The target is a Roadblock/LAMTOR2 domain-containing protein from Teredinibacter turnerae. Its binding site combines a helical face with neighbouring strands and loops, and the binder is a 68-residue minibinder that approaches it with two helices.

Target sequence: MSQLHLKRALLELSLEHGVIGCALVATDTGFVFASTLVQSEFEIIAESARDYWILHTKNTQAFDRLGDVRNISVQHQKGLLNVQPCDDQTLLVTLAKLGHVQWQNWPEKVANLAKNLSVSAN

Starting binder sequence: PTEEEEEQAIQDAEDEVIMQIIIDHVYEEEPDGEDLDRIISLGRIFIDQEEIYDTLVAIIEAYRAAHN

Predicted starting complex, target first:
């Protein structure tokens, strides 16, 4: 029951036009505990993307005037990697085609996903 | 029914819900061939019961044939 809500939320994100795949990554360990791509290359990308989050947030004093980090986006030549906090223990890593995802809508979708993580943990 | 039988029935019903979400998405968004291939791969990930997955693939391939 709780697993269905999380599965549904993650599936709906991955169905979005332009999304190549999504992964849920434990912030503290880098462990990928859910992914919409089973290939080991995507899991390595997701674990590596967590390192961007840790590096940026590790030295927060430099960025205090900007407030909390909302997300990190890295544009590659052929795609985009996005890292957003899902809850205080989980990151959502999204690999997407350039120019298709409307990232301004993403925080609300991730907040809804985070609600399902809390239900699943209980 | 036993607790185990109820849990199995719930798991099977979850696969059917997942399949229906995917089918609804395909008819609503009318994805192209590359997106259809990606969507079939999502079905492999989220649907555990092979029979339900095979049904999803058959529906998507019928959609592809009708819209290409």
């Amino acid at each position: 029951m709780s697993q269905l809500h999380l599965k549904r939320a993650l599936l709906e994100l991955s169905l979005e036009h332009g999304v190549i795949g999504c992964a849920l990554v434990a912030t503290d360990t880098g462990f990928v505990f859910a992914s919409t791509l089973v290939q080991s290359e995507f899991e390595i990308i997701a674990e590596s993307a967590r390192d961007y989050w840790i590096l940026h947030t590790k030295n927060t004093q430099a960025f205090d005037r900007l407030g909390d980090v909302r997300n990190i986006s890295v544009q590659h030549q052929k795609g985009l990697l996005n890292v957003q906090p899902c809850d205080d223990q989980t990151l959502l890593v999204t690999l997407a085609k350039l120019g298709h995802v409307q990232w301004q809508n993403w925080p609300e979708k991730v907040a809804n996903l985070a609600k399902n993580l809390s239900v699943s943990a209980n | 029914p036993t607790e185990e039988e109820e849990e199995q029935a719930i798991q099977d019903a979850e696969d059917e819900v997942i399949m229906q979400i995917i089918i609804d998405h395909v008819y609503e968004e009318e994805p192209d061939g590359e997106d259809l291939d990606r969507i079939i791969s999502l079905g492999r990930i989220f649907i555990d019961q092979e029979e339900i997955y095979d049904t999803l693939v058959a529906i998507i391939e019928a959609y592809r044939a009708a819209h290409n």

The helical face presents target L4, K7, R8, L11, S14 and L15, with target V19, I20, T36, V38 and K97 in the adjoining strands and loops. Each candidate carries one binder mutation and is compared with the parent, the best design so far. All structures and binding changes are computed predictions, not measurements.

## Candidate 1: R38V

The mutation R38V is predicted to loosen the binder's hold on the target. In the parent, R38 on the second helix hydrogen-bonds to the backbone of target S14 and V19. A valine side chain cannot make these bonds, which may explain why the candidate has no reliable bound structure.

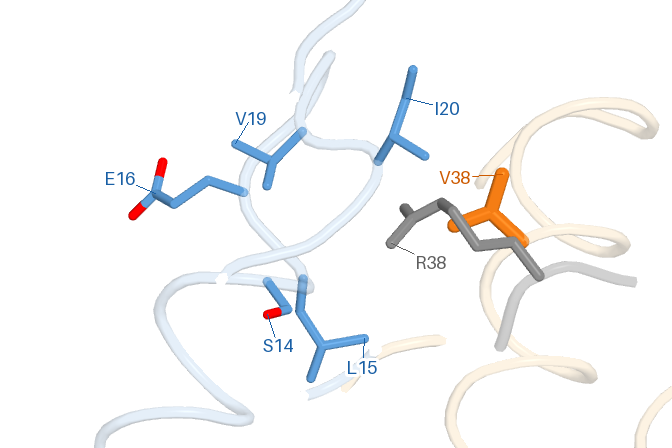
R38V near target S14, L15 and V19, with the old side chain in gray, the new one in orange and target residues in blue. Throughout, dashed lines are the polar contacts of just the one model drawn; the text counts only contacts that most of the models share.

## Candidate 2: I22D

With I22D, the binder is expected to bind much less tightly. I22, on the first helix, rests against target L11. Aspartate would put a charge against this nonpolar surface, a likely reason that no dependable complex emerges.

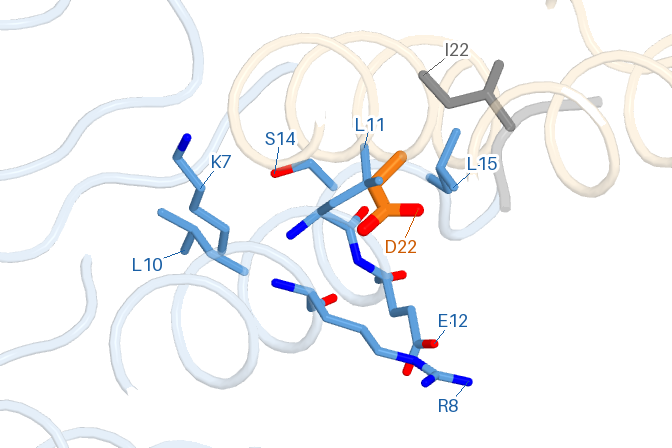
I22D overlaid on the parent's pose, near target L11 and L15.

## Candidate 3: I18S

The I18S variant is a weaker predicted binder than the parent. I18, on the first helix, covers target L4 and L11, whereas serine only grazes L11. New contacts from binder V17 to target R8 and binder R38 to the target L15 backbone apparently do not replace the lost hydrophobic bulk.

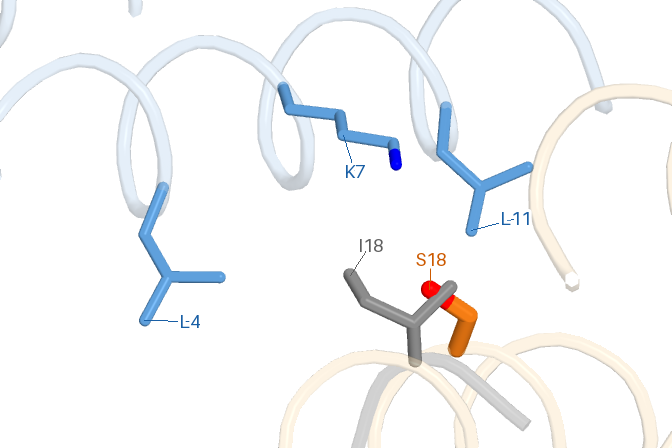
I18S with target L4, K7 and L11.

## Candidate 4: D35S

D35S loosens the modelled hold on the target. D35, on the second helix, hydrogen-bonds to target H17, while the shorter serine keeps no stable contact. Binder R38 also loses its bond to the target V19 backbone, so the cost may extend to neighbouring polar interactions.

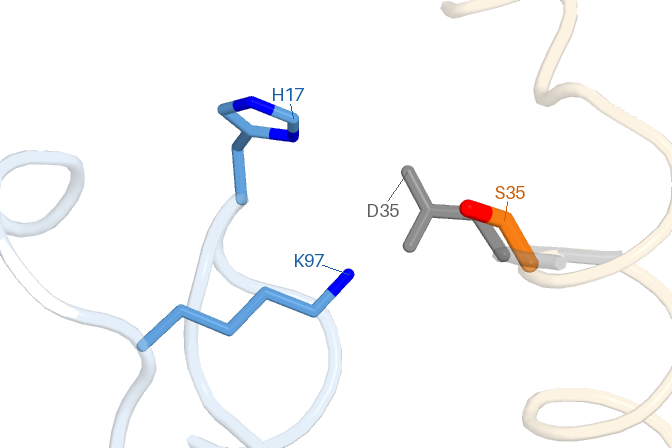
D35S with target H17 and K97.

## Candidate 5: F46L

With F46L, the binder is predicted to bind much more tightly. F46, on the second helix, lies against target K7, L10, L11 and T36. Leucine keeps these partners except L10, and its backbone hydrogen-bonds to target K7, which binder I18 now also touches. The smaller, still nonpolar side chain may let the helices settle more closely. This candidate becomes the parent.

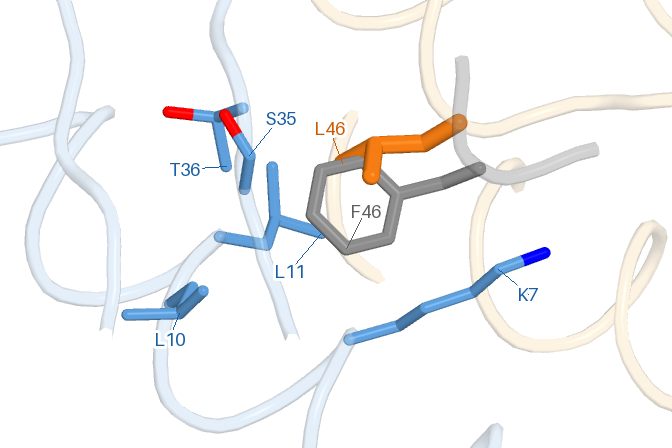
F46L with target K7, L10, L11 and T36.

## Candidate 6: I21F

Set against the new parent, I21F is a weaker predicted binder. I21, on the first helix, contacts target R8 and L11; phenylalanine leaves R8 and meets L11, E12 and L15. Binder L42 also gains target L11, so the contacts do not clearly explain the decline.

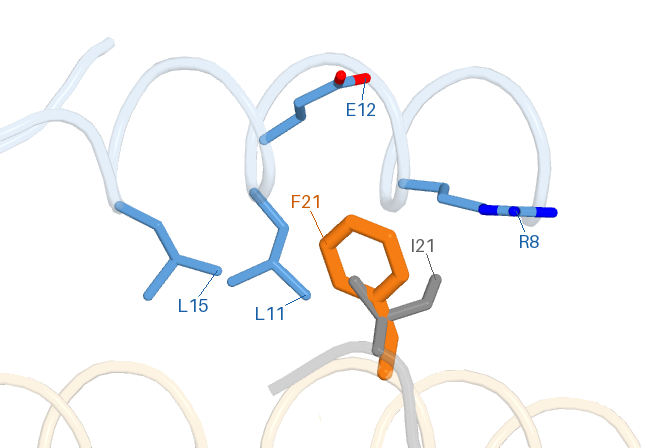
I21F with target R8, L11, E12 and L15.

## Candidate 7: L42H

L42H makes the computed hold far looser. L42, on the second helix, sits against target S14 and L15. Histidine is more polar and probably suits this largely nonpolar spot poorly, though the placement of the candidate is too uncertain to show its contacts.

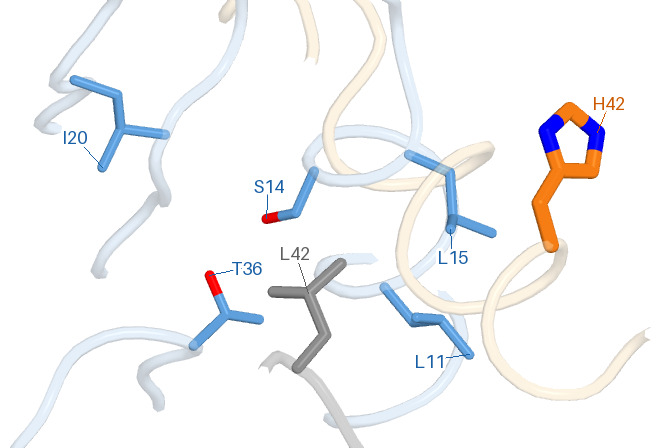
L42H overlaid on the parent's pose, near target L11, S14 and L15.

## Candidate 8: E14I

With E14I, the binder is expected to bind much less tightly. E14, on the first helix, leans on target L4. Isoleucine might seem a good partner for leucine, yet no reliable complex forms, and the lost contact alone does not explain why.

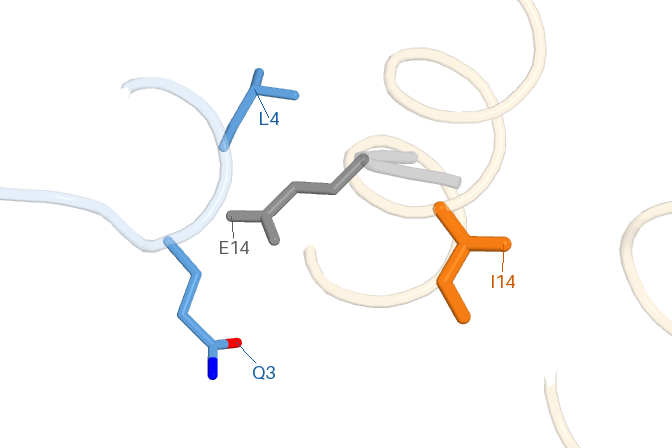
E14I overlaid on the parent's pose, near target Q3 and L4.

## Candidate 9: L42G

The L42G variant is a far weaker predicted binder and cannot be placed with confidence. Glycine removes the side chain that meets target S14 and L15, presumably leaving a gap, and its flexibility may also destabilize the second helix.

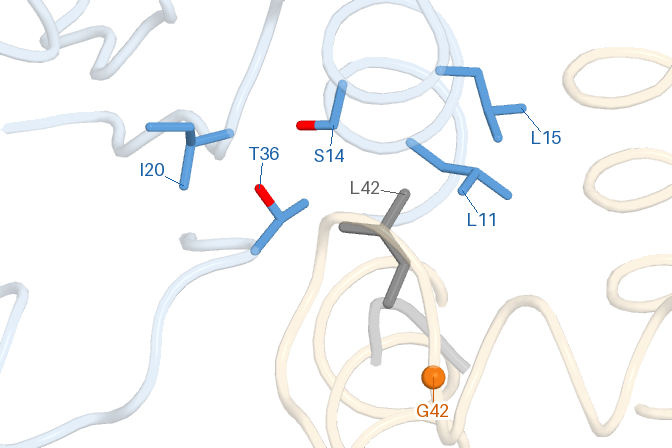
L42G overlaid on the parent's pose, near target L11, S14 and L15.

## Candidate 10: L46V

L46V greatly loosens the predicted hold, leaving the binding mode unresolved. L46 contacts target K7, L11 and T36. Valine is also nonpolar, but it is shorter and less suited to helices, so it may fail to span these residues or to position the backbone for its bond to target K7.

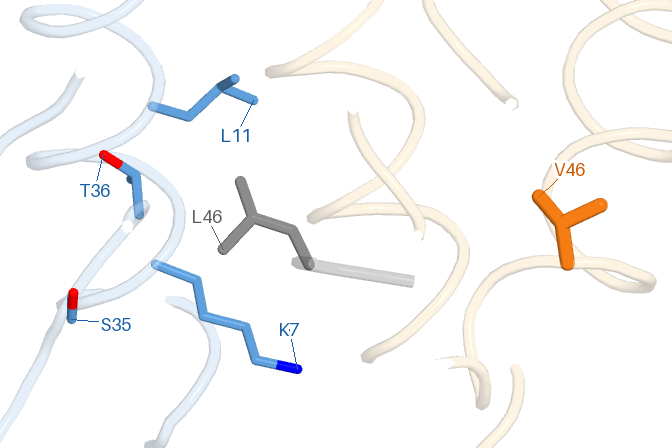
L46V overlaid on the parent's pose, near target K7, L11 and T36.

## Candidate 11: D15E

With D15E, the binder is modelled to bind less tightly. D15, on the first helix, only brushes target K7, and glutamate holds no lasting contact. Binder V17 loses target L4, while binder L46 loses target T36 and its bond to K7. The longer side chain may therefore act indirectly, by shifting the binder.

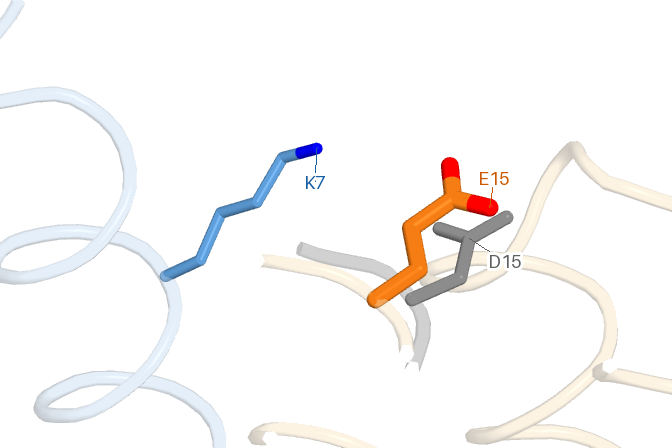
D15E with target K7.

## Candidate 12: L46K

The L46K variant is a much weaker predicted binder, with no trustworthy bound arrangement. Lysine brings a positive charge to where leucine meets target K7, L11 and T36. Repulsion from K7 and the cost of burying a charge are both plausible causes.

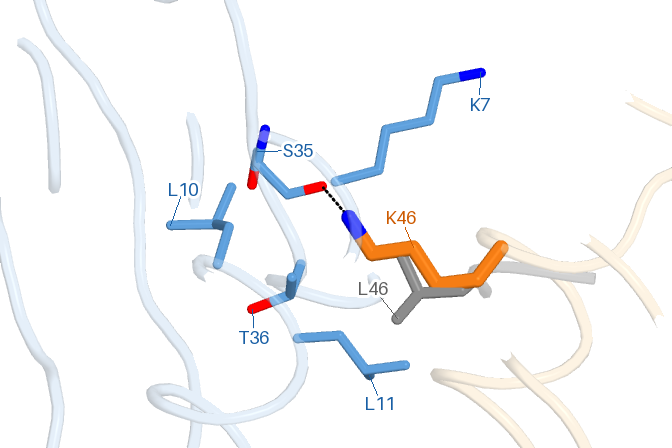
L46K with target K7, L11 and T36.

## Candidate 13: I18D

I18D makes the expected hold far looser. I18 contacts target L4, K7 and L11. Aspartate keeps L11 and forms salt bridges with target K7 and R8, and binder E14 and V17 also gain R8. However, both position 18 and binder V17 lose target L4. As with serine, the new contacts seem a poor exchange for hydrophobic coverage.

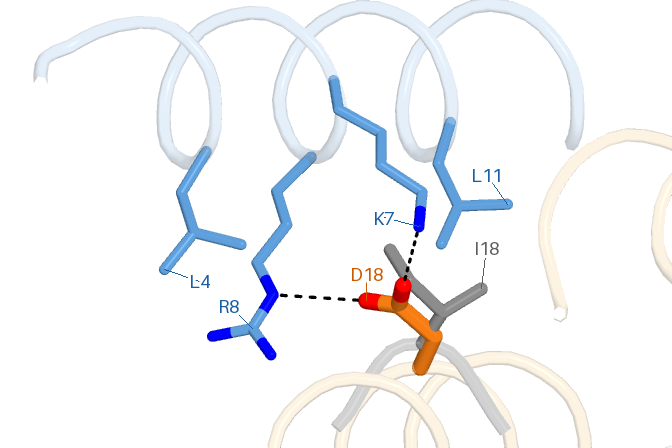
I18D with target L4, K7, R8 and L11.

## Candidate 14: I22L

With I22L, the binder is predicted to bind less tightly. Leucine keeps the contact with target L11 and adds L15, but on the second helix binder D35, I39 and L42 lose target H17, L15 and S14, respectively. Position 22 thus seems to depend on shape as well as hydrophobicity.

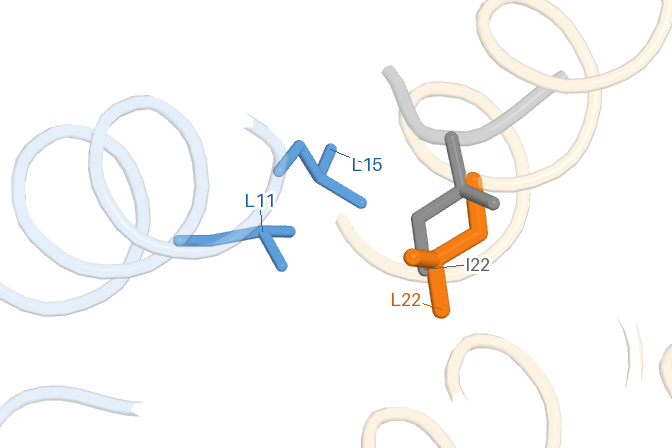
I22L with target L11 and L15.

## Candidate 15: L42Y

The L42Y variant is a stronger predicted binder than the parent. Tyrosine keeps leucine's contacts with target S14 and L15, adds L11 and T36, and hydrogen-bonds to the backbone of S14 and I20. Its large ring and distal hydroxyl probably provide a filling and reach that histidine and glycine lack.

Elsewhere, binder D35 leaves target H17 and replaces binder E34 in a salt bridge with target K97. Binder R38 gains target I20, binder D48 pairs with target K7, and binder L46 loses target T36. This candidate becomes the parent, retaining F46L.

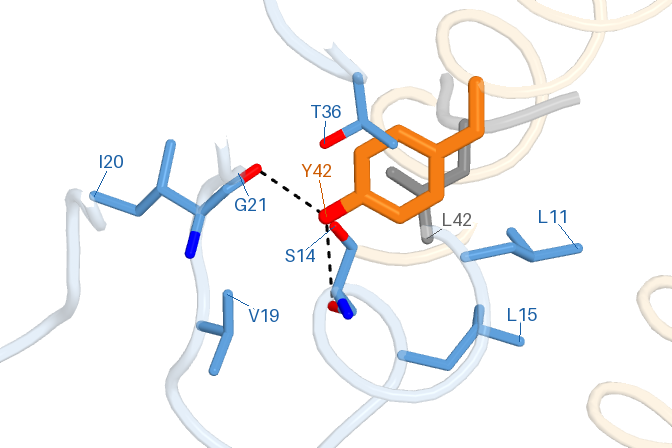
L42Y with target L11, S14, L15, I20 and T36.

## Candidate 16: L46E

L46E greatly loosens the computed hold, and the complex becomes uncertain. L46 lies against target K7 and L11, with a backbone bond to K7. Glutamate could in principle pair with that lysine, but since both charges fare badly here, the position probably needs a nonpolar side chain.

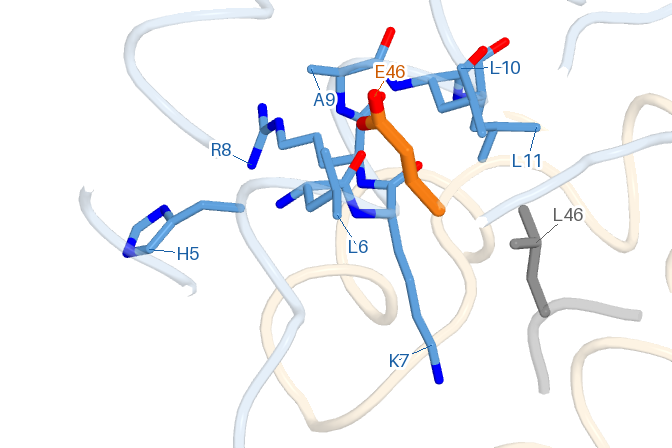
L46E overlaid on the parent's pose, near target K7, L10 and L11.

## Candidate 17: E14F

With E14F, the binder is expected to bind much less tightly. In this parent, E14 touches target L4 and hydrogen-bonds to target S2. Phenylalanine cannot make that bond and, like isoleucine, yields no reliable complex, suggesting a preference for polarity near the target's N-terminus.

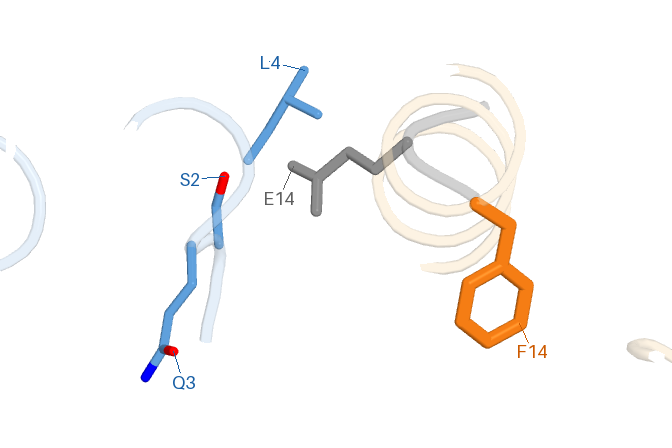
E14F overlaid on the parent's pose, near target S2, Q3 and L4.

## Final design and interface requirements

The best design is candidate 15, which carries F46L and L42Y. It is predicted to bind far more strongly than the starting design, and its modelled interface is confident.

Final binder sequence: PTEEEEEQAIQDAEDEVIMQIIIDHVYEEEPDGEDLDRIISYGRILIDQEEIYDTLVAIIEAYRAAHN

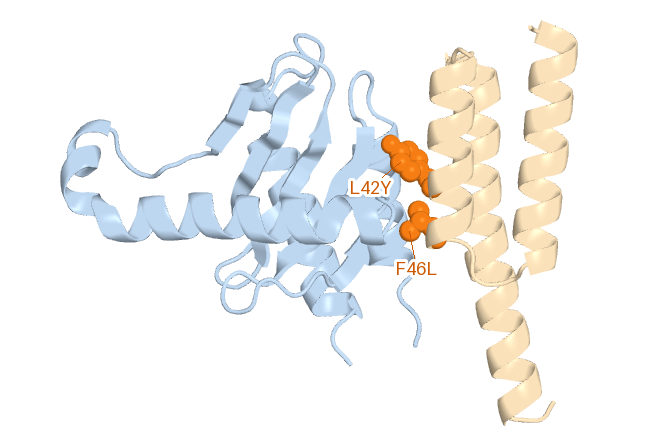
The final complex, with the target in pale blue, the binder in pale orange and the side chains changed from the start as orange spheres.

The predictions favor a closely fitted hydrophobic core over target L4, L11 and L15. On the binder, this means isoleucine at 18, 21 and 22, and leucine at 46 in preference to larger, shorter or charged residues. Position 42 does best with tyrosine, which covers the nonpolar surface and reaches the target backbone. Binder V17, H25, I39 and I45 extend the contact area, though their importance is untested.

Around this core, the predictions favor keeping the binder's polar residues: E14 beside target S2, R38 against the backbone of target S14 and V19, D35 near target K97, and D15 despite its minimal contact. They disfavor charges at binder positions 18, 22 and 46, even where a salt bridge is available, as well as histidine or glycine at 42 and hydrophobic replacements at 14. Conservative substitutions also need care, since I22L, D15E and L46V all weaken predicted binding.